# Designing a minibinder for an ABM domain-containing protein

Target, an ABM domain-containing protein: MIAVIFEVVPYLGERHHYLDLAGKLRAELETIDGFISIERFESLSSRGKILSLSFWRDEAAVKEWRNREAHRAAQKAGRGTVFADYRLRIAHVVRDYGMNERDEAPADSLMVHDGPRTVKPSDD

Starting binder: MTADELLREHNEILHKAMILAKRSKSERKKAEFEYLASVHFINAEFGVTDEEGKAQVRRLIREAYELYAELKRELGQ

Computed backbone of the complex, before any changes:
């Protein structure tokens, strides 16, 4: 699984164009084989900074999306934008687990939750 | 040039074009700016990792420079 981690600072007054374009491309993005999810967040400490976080099966899926959209952008997209600053990180996801998704949880974490500490006092 | 260097150059020329496109009275030039910026959005956010993608960004940079020159002529700059 690949994480695409994009930190972006749009120019002043251009933030809504970024979000509008992102929203208009969402439906087509969801048709890509190997797309898993995307969400965008505002920074709590850096006003105007946006984080775009997406997850993909592999880098080939990301490449398919980029190539498809390059042929269709002008006909389907809203207003475009440029960036005052940005940083992109592409990463392999080493482990994927949550409060309820435990299959990849660290082994020591599983031992703590499933250990004999849940002892039935009557069994003693 | 690396893909990152190409994308930075594209961002810089598009920023210059954006400043002038906001003042342009030409709907065609404004629409051309929106096209170039929309492709840039995808290339920057999801990355360019192959020679085909780099070739596309080189072509888009040339188009952005051409648009910028047209905008300068229109606005007397």
């Amino acid at each position: 699984m690949i994480a695409v981690i994009f930190e972006v600072v749009p120019y002043l007054g251009e933030r809504h164009h970024y979000l509008d374009l992102a929203g208009k491309l969402r439906a087509e993005l969801e048709t890509i084989d190997g797309f898993i999810s995307i969400e965008r967040f505002e920074s709590l400490s850096s006003r105007g900074k946006i984080l775009s976080l997406s997850f993909w099966r592999d880098e080939a899926a990301v490449k398919e999306w980029r190539n498809r959209e390059a042929h269709r952008a002008a006909q389907k997209a809203g207003r475009g934008t440029v960036f005052a600053d940005y940083r992109l990180r592409i990463a392999h996801v080493v482990r994927d687990y949550g409060m309820n998704e435990r299959d990849e949880a660290p082994a020591d974490s599983l031992m703590v939750h499933d250990g004999p500490r849940t002892v039935k006092p009557s069994d003693d | 040039m690396t893909a990152d260097e190409l994308l930075r150059e594209h961002n810089e020329i598009l920023h210059k074009a954006m400043i002038l496109a906001k003042r342009s009275k030409s709907e065609r030039k404004k629409a051309e700016f929106e096209y170039l910026a929309s492709v840039h959005f995808i290339n920057a956010e999801f990355g360019v990792t192959d020679e085909e993608g780099k070739a596309q960004v080189r072509r888009l940079i040339r188009e952005a420079y051409e648009l910028y020159a047209e905008l300068k002529r229109e606005l007397g700059q």

Every structure and binding outcome here is a computed prediction, with no measurement behind it.

## Round 1: Ala37→Arg

Should Ala37→Arg be a priority when choosing binders to make?

No, predicted binding falls far below the starting design's. Ala37, in binder helix 2, rests against target Gly80 and Thr81. Arginine keeps those contacts and adds a salt bridge to target Glu14, but binder Glu34 loses target Arg79 and Gly80, and binder His15 loses target Val82. Accommodating the long side chain may cost more than it earns.

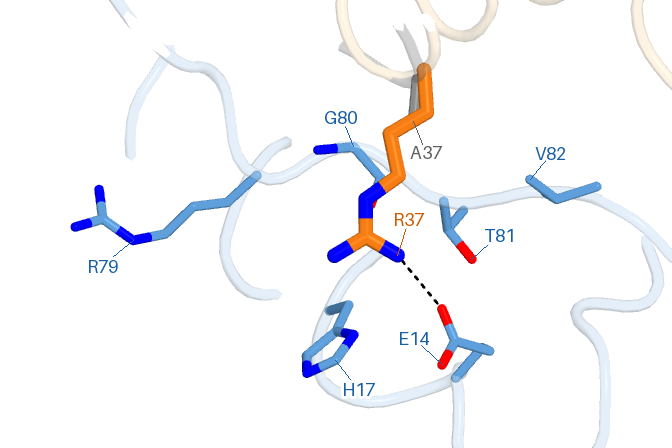
Ala37→Arg, with the old side chain gray, the new one orange, and target residues including Glu14, Gly80 and Thr81 blue. Here and below, any dashes link polar atoms that lie close in one sampled model; some don't hold up in repeat predictions, and the text doesn't count them.

## Round 2: Asn11→Leu

Is Asn11→Leu deleterious to binding?

Yes, it is predicted to be severely so. Asn11, in binder helix 1, hydrogen-bonds to the backbone of target Phe83. Leucine is similar in size but lacks the amide that makes this bond. The mutant cannot be placed reliably on the target, so blaming the missing bond is an inference.

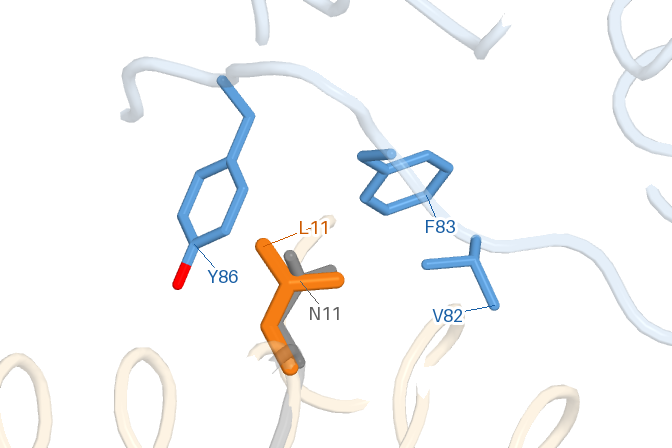
Asn11→Leu beside target Val82, Phe83 and Tyr86.

## Round 3: Glu45→Phe

Does Glu45→Phe damage the interface?

Yes, modelled binding suffers greatly. Glu45, in binder helix 2, lies against target Phe6, hydrogen-bonds to target Tyr18 and Ser52, and forms a salt bridge with target Arg40. Phenylalanine gives up that network and only grazes target Val4 and Leu88. A nonpolar ring apparently cannot satisfy partners suited to a carboxylate.

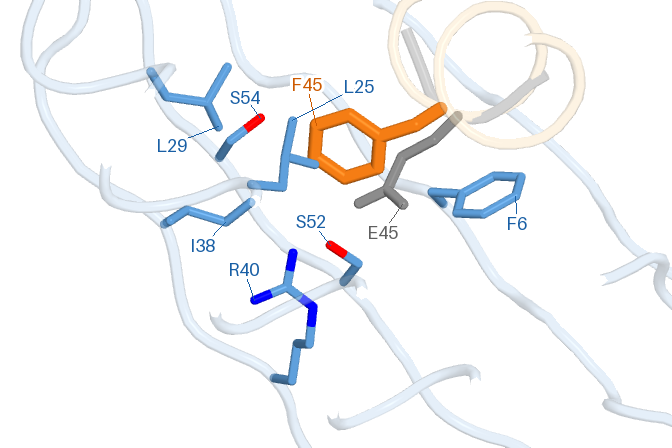
Glu45→Phe near target Phe6, Arg40 and Ser52.

## Round 4: Arg8→Ala

What is the binding verdict on Arg8→Ala?

Unfavorable, with weaker binding predicted. At this position in binder helix 1, arginine and alanine both merely brush target Tyr86. The contacts do not explain the decline.

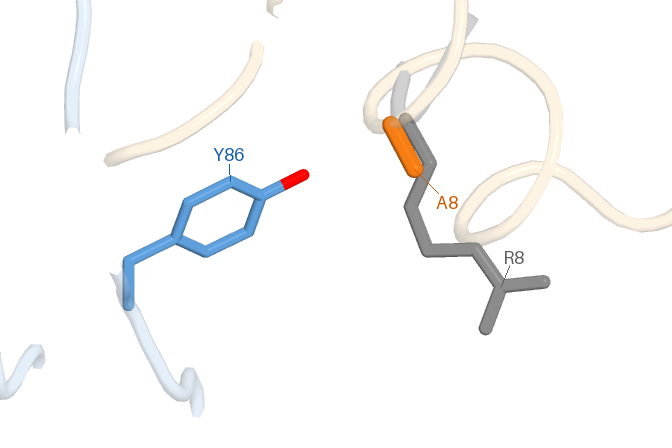
Arg8→Ala beside target Tyr86.

## Round 5: Asn11→Ile

What would you expect from Asn11→Ile?

Expect much weaker binding. Isoleucine nestles against target Val82 and Phe83 but loses the hydrogen bond to the latter's backbone. Other contacts shift too, with binder Leu14 leaving target Val82. Nonpolar packing seems a poor replacement for that bond, and the starting binder remains the best design so far.

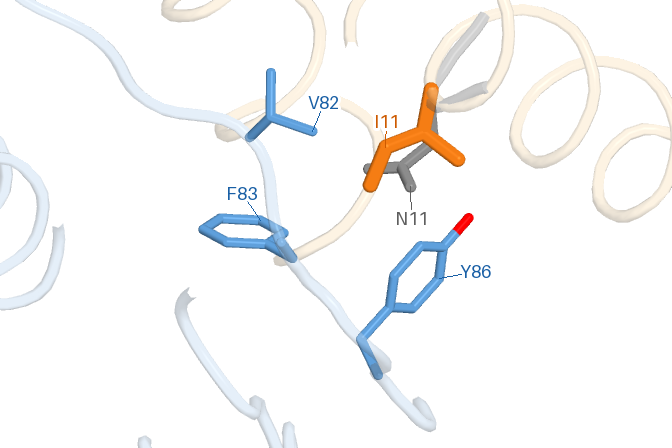
Asn11→Ile with target Val82, Phe83 and Tyr86.

## Round 6: Ser38→Ala

Does Ser38→Ala deserve priority?

Yes, predicted binding rises. Ser38, in binder helix 2, has only glancing contact with target Leu21, Ala73, Gly78 and Gly80. Alanine settles against target Leu21 and Ala74, while binder Tyr35 gains a hydrogen bond to target His71. A methyl group probably suits these nonpolar neighbors better than a hydroxyl does. The mutation is carried forward.

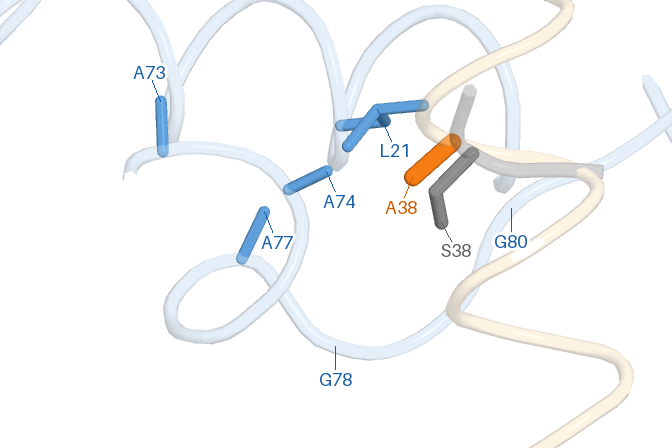
Ser38→Ala among target Leu21, Ala73 and Ala74.

## Round 7: Met18→Ser

Is Met18→Ser harmful to binding?

Yes, computed binding is weaker than for the best design so far. Met18, in binder helix 1, lies across target Glu14 and Val82. Serine keeps no lasting contact with the target, presumably because it is too short to reach.

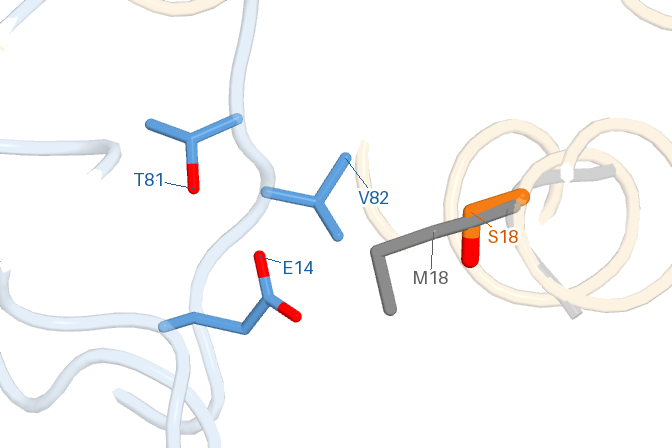
Met18→Ser near target Glu14, Thr81 and Val82.

## Round 8: Phe33→Tyr

Can you tell whether Phe33→Tyr hurts the interface?

Binding is predicted to suffer. Phe33, in binder helix 2, skims target Gly80. Tyrosine adds a hydroxyl and faint contact with target Thr81 and Val82, and binder Glu34 regains its hydrogen bond to the target's Gly80 backbone. None of this accounts for the loss.

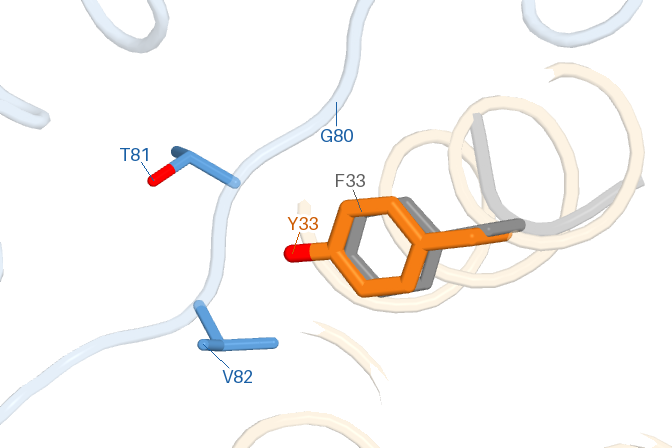
Phe33→Tyr beside target Gly80, Thr81 and Val82.

## Round 9: His40→Phe

What is the verdict on His40→Phe?

Indifferent, with no real change in predicted binding. In the best design so far, His40 of helix 2 leans on target Phe83. Phenylalanine covers both target Val82 and Phe83, but binder Ala44 loses its contact with the latter. The gain and loss may cancel, and histidine stays.

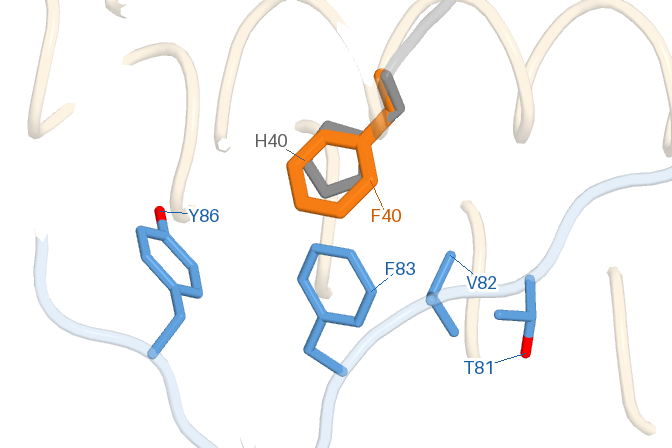
His40→Phe near target Val82, Phe83 and Tyr86.

## Round 10: Met18→Arg

What should happen if the binder carries Met18→Arg?

Much weaker binding is expected. Arginine forms a salt bridge with target Glu14 but gives up methionine's contact with target Val82, which binder His15 also loses. As with serine, the result suggests that covering this valine matters, and a new charge pair does not appear to compensate.

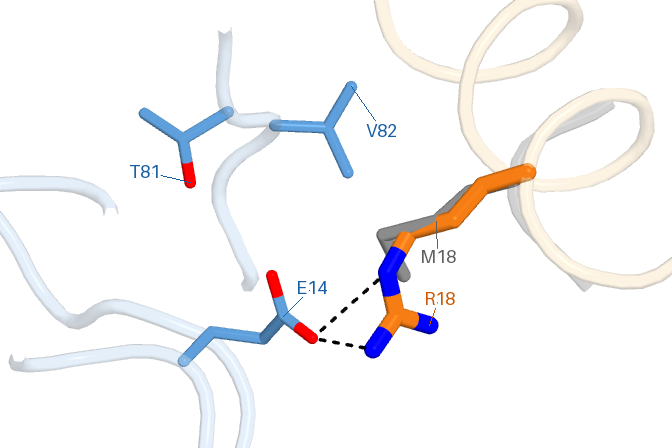
Met18→Arg with target Glu14, Thr81 and Val82.

## Round 11: Glu45→Tyr

Should a binder with Glu45→Tyr be among the first made?

No, predicted binding drops steeply. The mutant has no dependable modelled position, so its contacts are unknown. Tyrosine can hydrogen-bond, but it is bulky and uncharged, and probably cannot reproduce glutamate's links to target Tyr18, Ser52 and Arg40.

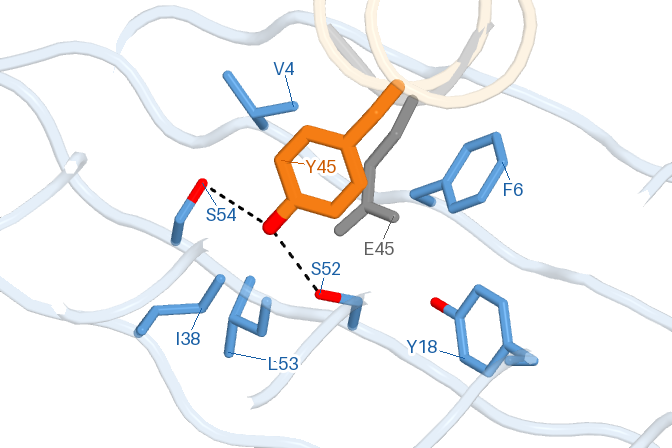
Glu45→Tyr near target Phe6, Tyr18 and Ser52.

## Round 12: Asp4→Leu and Gly53→Asp

Are Asp4→Leu and Gly53→Asp deleterious together?

Yes, a large loss of binding is predicted. Asp4, in binder helix 1, scarcely reaches target Tyr86, and Gly53, in binder helix 3, has no consistent target contact. How the double mutant would sit is uncertain. The contacts offer no explanation, and neither mutation can be blamed individually.

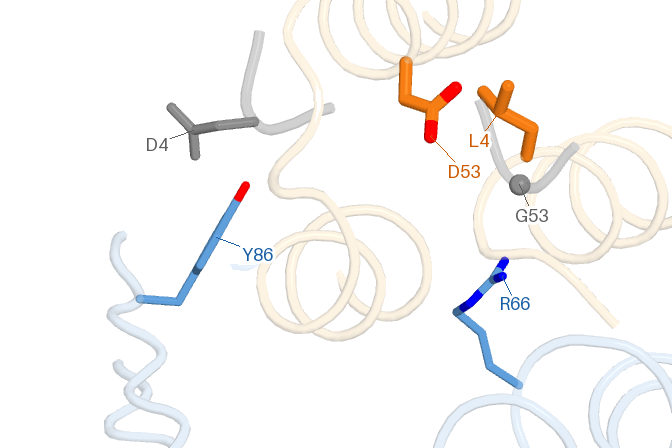
Asp4→Leu and Gly53→Asp laid onto the earlier design's pose, with target Arg66 and Tyr86.

## Round 13: Met18→Phe and Ala38→Gln

Does combining Met18→Phe with Ala38→Gln damage the interface?

Yes, modelled binding weakens. Phenylalanine preserves methionine's contacts with target Glu14 and Val82. Glutamine trades alanine's packing against target Leu21 and Ala74 for hydrogen bonds to target Glu69 and the Gly78 backbone. Meanwhile, binder Lys22 loses its salt bridge to target Glu14, and binder His15 leaves target Val82. Either mutation, or both, could be responsible.

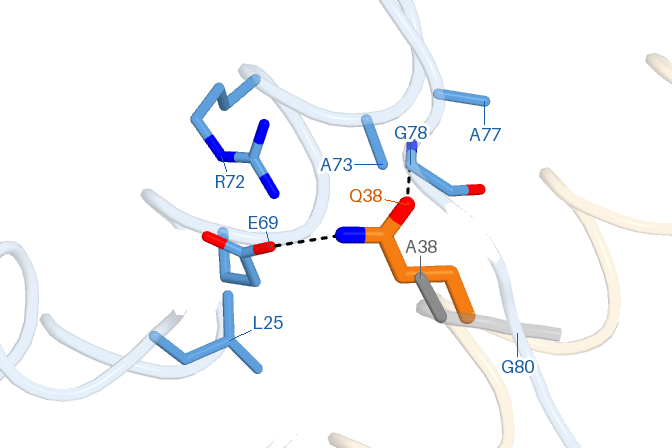
Ala38→Gln near target Glu69, Ala73 and Gly78.

## Round 14: Phe41→Met

How should Phe41→Met be judged?

Favorably, as stronger binding is predicted. Phe41, in binder helix 2, contacts target Tyr18, Leu21, Ala22, Leu25 and Phe83. Methionine retains only Tyr18, Leu21 and Phe83 from that patch, while binder Ala44 gains target Tyr86. A flexible nonpolar chain may fit more comfortably than a rigid ring, even while touching fewer residues. Met41 joins Ala38 in the best design so far.

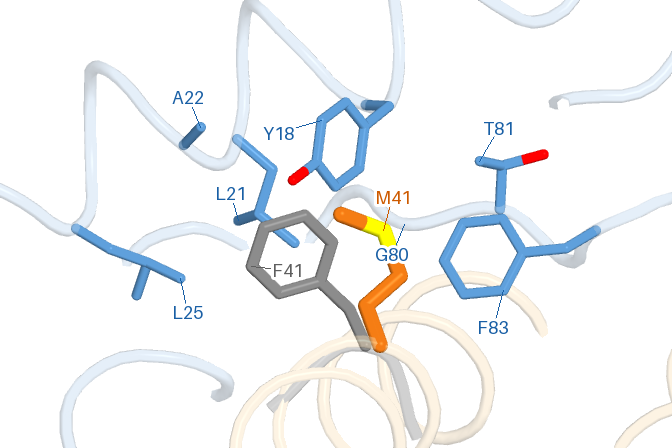
Phe41→Met among target Tyr18, Leu21, Leu25 and Phe83.

## Round 15: Ala38→Tyr

What would you anticipate from testing Ala38→Tyr?

Expect weaker binding. Binder Ala38 now rests on target Ala74. Tyrosine instead reaches target Leu21, Leu25, Glu69 and Ala73, hydrogen-bonding to the glutamate. However, binder Ile42 loses target Leu25, binder Ala44 loses target Tyr86, and the binder's Gly47 backbone loses its hydrogen bond to target Arg66. The ring may displace the helix.

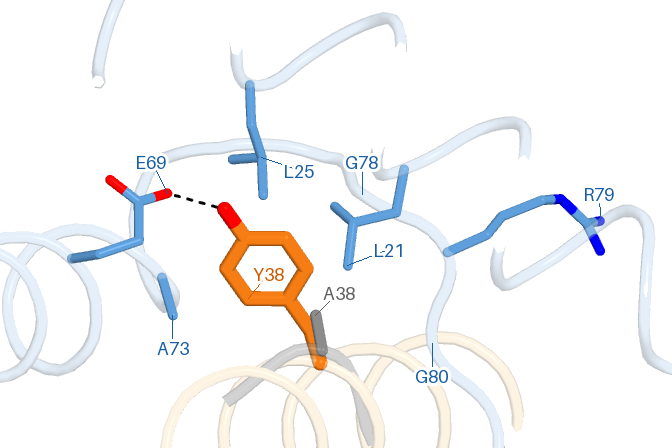
Ala38→Tyr with target Leu21, Leu25, Glu69 and Ala73.

## Round 16: Asn11→Val

Is Asn11→Val worth prioritizing?

No, computed binding falls sharply, and no trustworthy arrangement of the complex emerges. Like leucine and isoleucine, valine has no side-chain group that can hydrogen-bond to the backbone of target Phe83, which is likely their shared weakness.

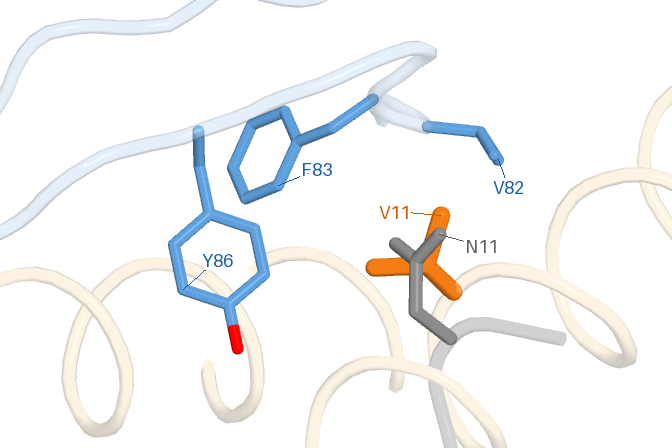
Asn11→Val beside target Val82, Phe83 and Tyr86.

## Round 17: Ala38→Leu

Is Ala38→Leu detrimental to binding?

Yes, the predicted penalty is large. Leucine keeps contact with target Ala74 and adds target Leu21, while binder His40 loses target Val82. Crowding is plausible, although the contacts do not explain why leucine fares worse than the larger tyrosine.

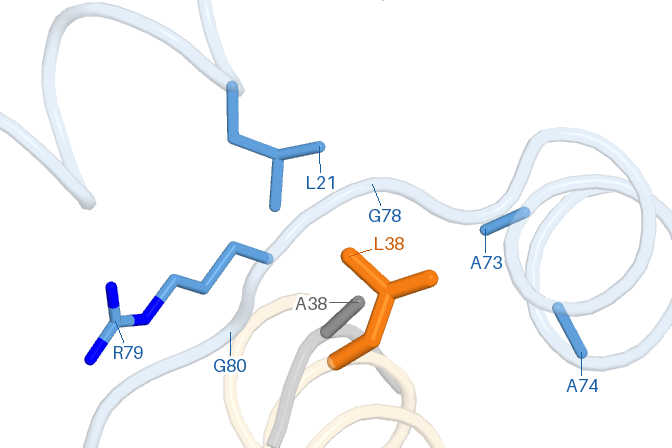
Ala38→Leu near target Leu21, Ala73 and Ala74.

## Round 18: Tyr35→Arg and His40→Phe

Do Tyr35→Arg and His40→Phe together damage the interface?

No, binding is predicted to benefit, and both helix 2 mutations are kept. Binder Tyr35 hydrogen-bonds to target His71 and touches target Ala74 and Gln75. Arginine instead bonds to the target's Ala74 backbone and lies along that residue and Lys76. Binder Phe40 extends histidine's contact with target Val82 to the target's aromatic Phe83 and Tyr86, and binder Val39 gains target Ala73 and Ala74.

His40→Phe alone is neutral in round 9, but that binder lacks Met41, so the gain cannot be assigned to either mutation.

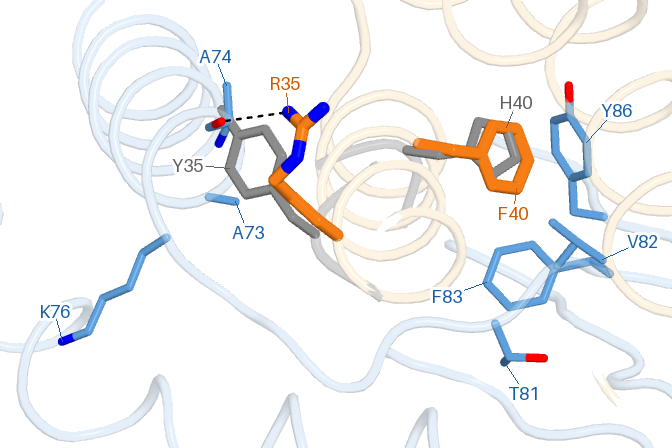
Tyr35→Arg and His40→Phe with target Ala74, Lys76, Val82, Phe83 and Tyr86.

## What this target wants from a binder

The best design overall comes from round 18 and carries Tyr35→Arg, Ser38→Ala, His40→Phe and Phe41→Met. It is predicted to bind far better than the starting design, through a confidently modelled interface.

Final binder: MTADELLREHNEILHKAMILAKRSKSERKKAEFERLAAVFMINAEFGVTDEEGKAQVRRLIREAYELYAELKRELGQ

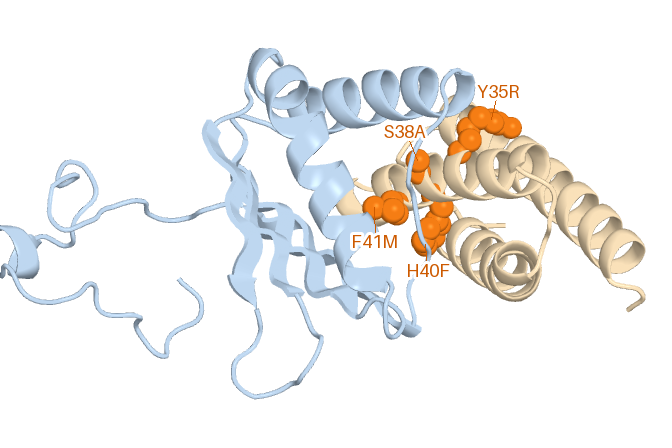
The final complex, with the target pale blue, the binder pale orange, and side chains that differ from the start as orange spheres.

The predictions favor keeping two polar anchors on the binder. Asn11 offers an amide to the backbone of target Phe83, and Glu45 offers a carboxylate to target Tyr18, Ser52 and Arg40. Every nonpolar or aromatic replacement tried at these positions brings a large predicted loss.

Between the anchors, the predictions favor well-fitted nonpolar side chains: binder Met18 over target Val82, a small alanine at binder position 38, and flexible Met41 against target Tyr18, Leu21 and Phe83. Binder Arg35 and Phe40 are favored as a pair. Binder His15 against target Tyr11, binder Phe46 against target Trp56 and Trp65, and salt bridges from binder Lys22, Glu34 and Asp50 also belong to the modelled interface, though no round varies them.

The predictions discourage arginine at binder position 37, larger side chains at 38, and serine or arginine at 18. They also favor leaving binder Arg8 and Phe33 alone, despite their faint contacts. An added salt bridge or hydrogen bond often accompanies weaker predicted binding here, so weigh each new contact against those lost elsewhere.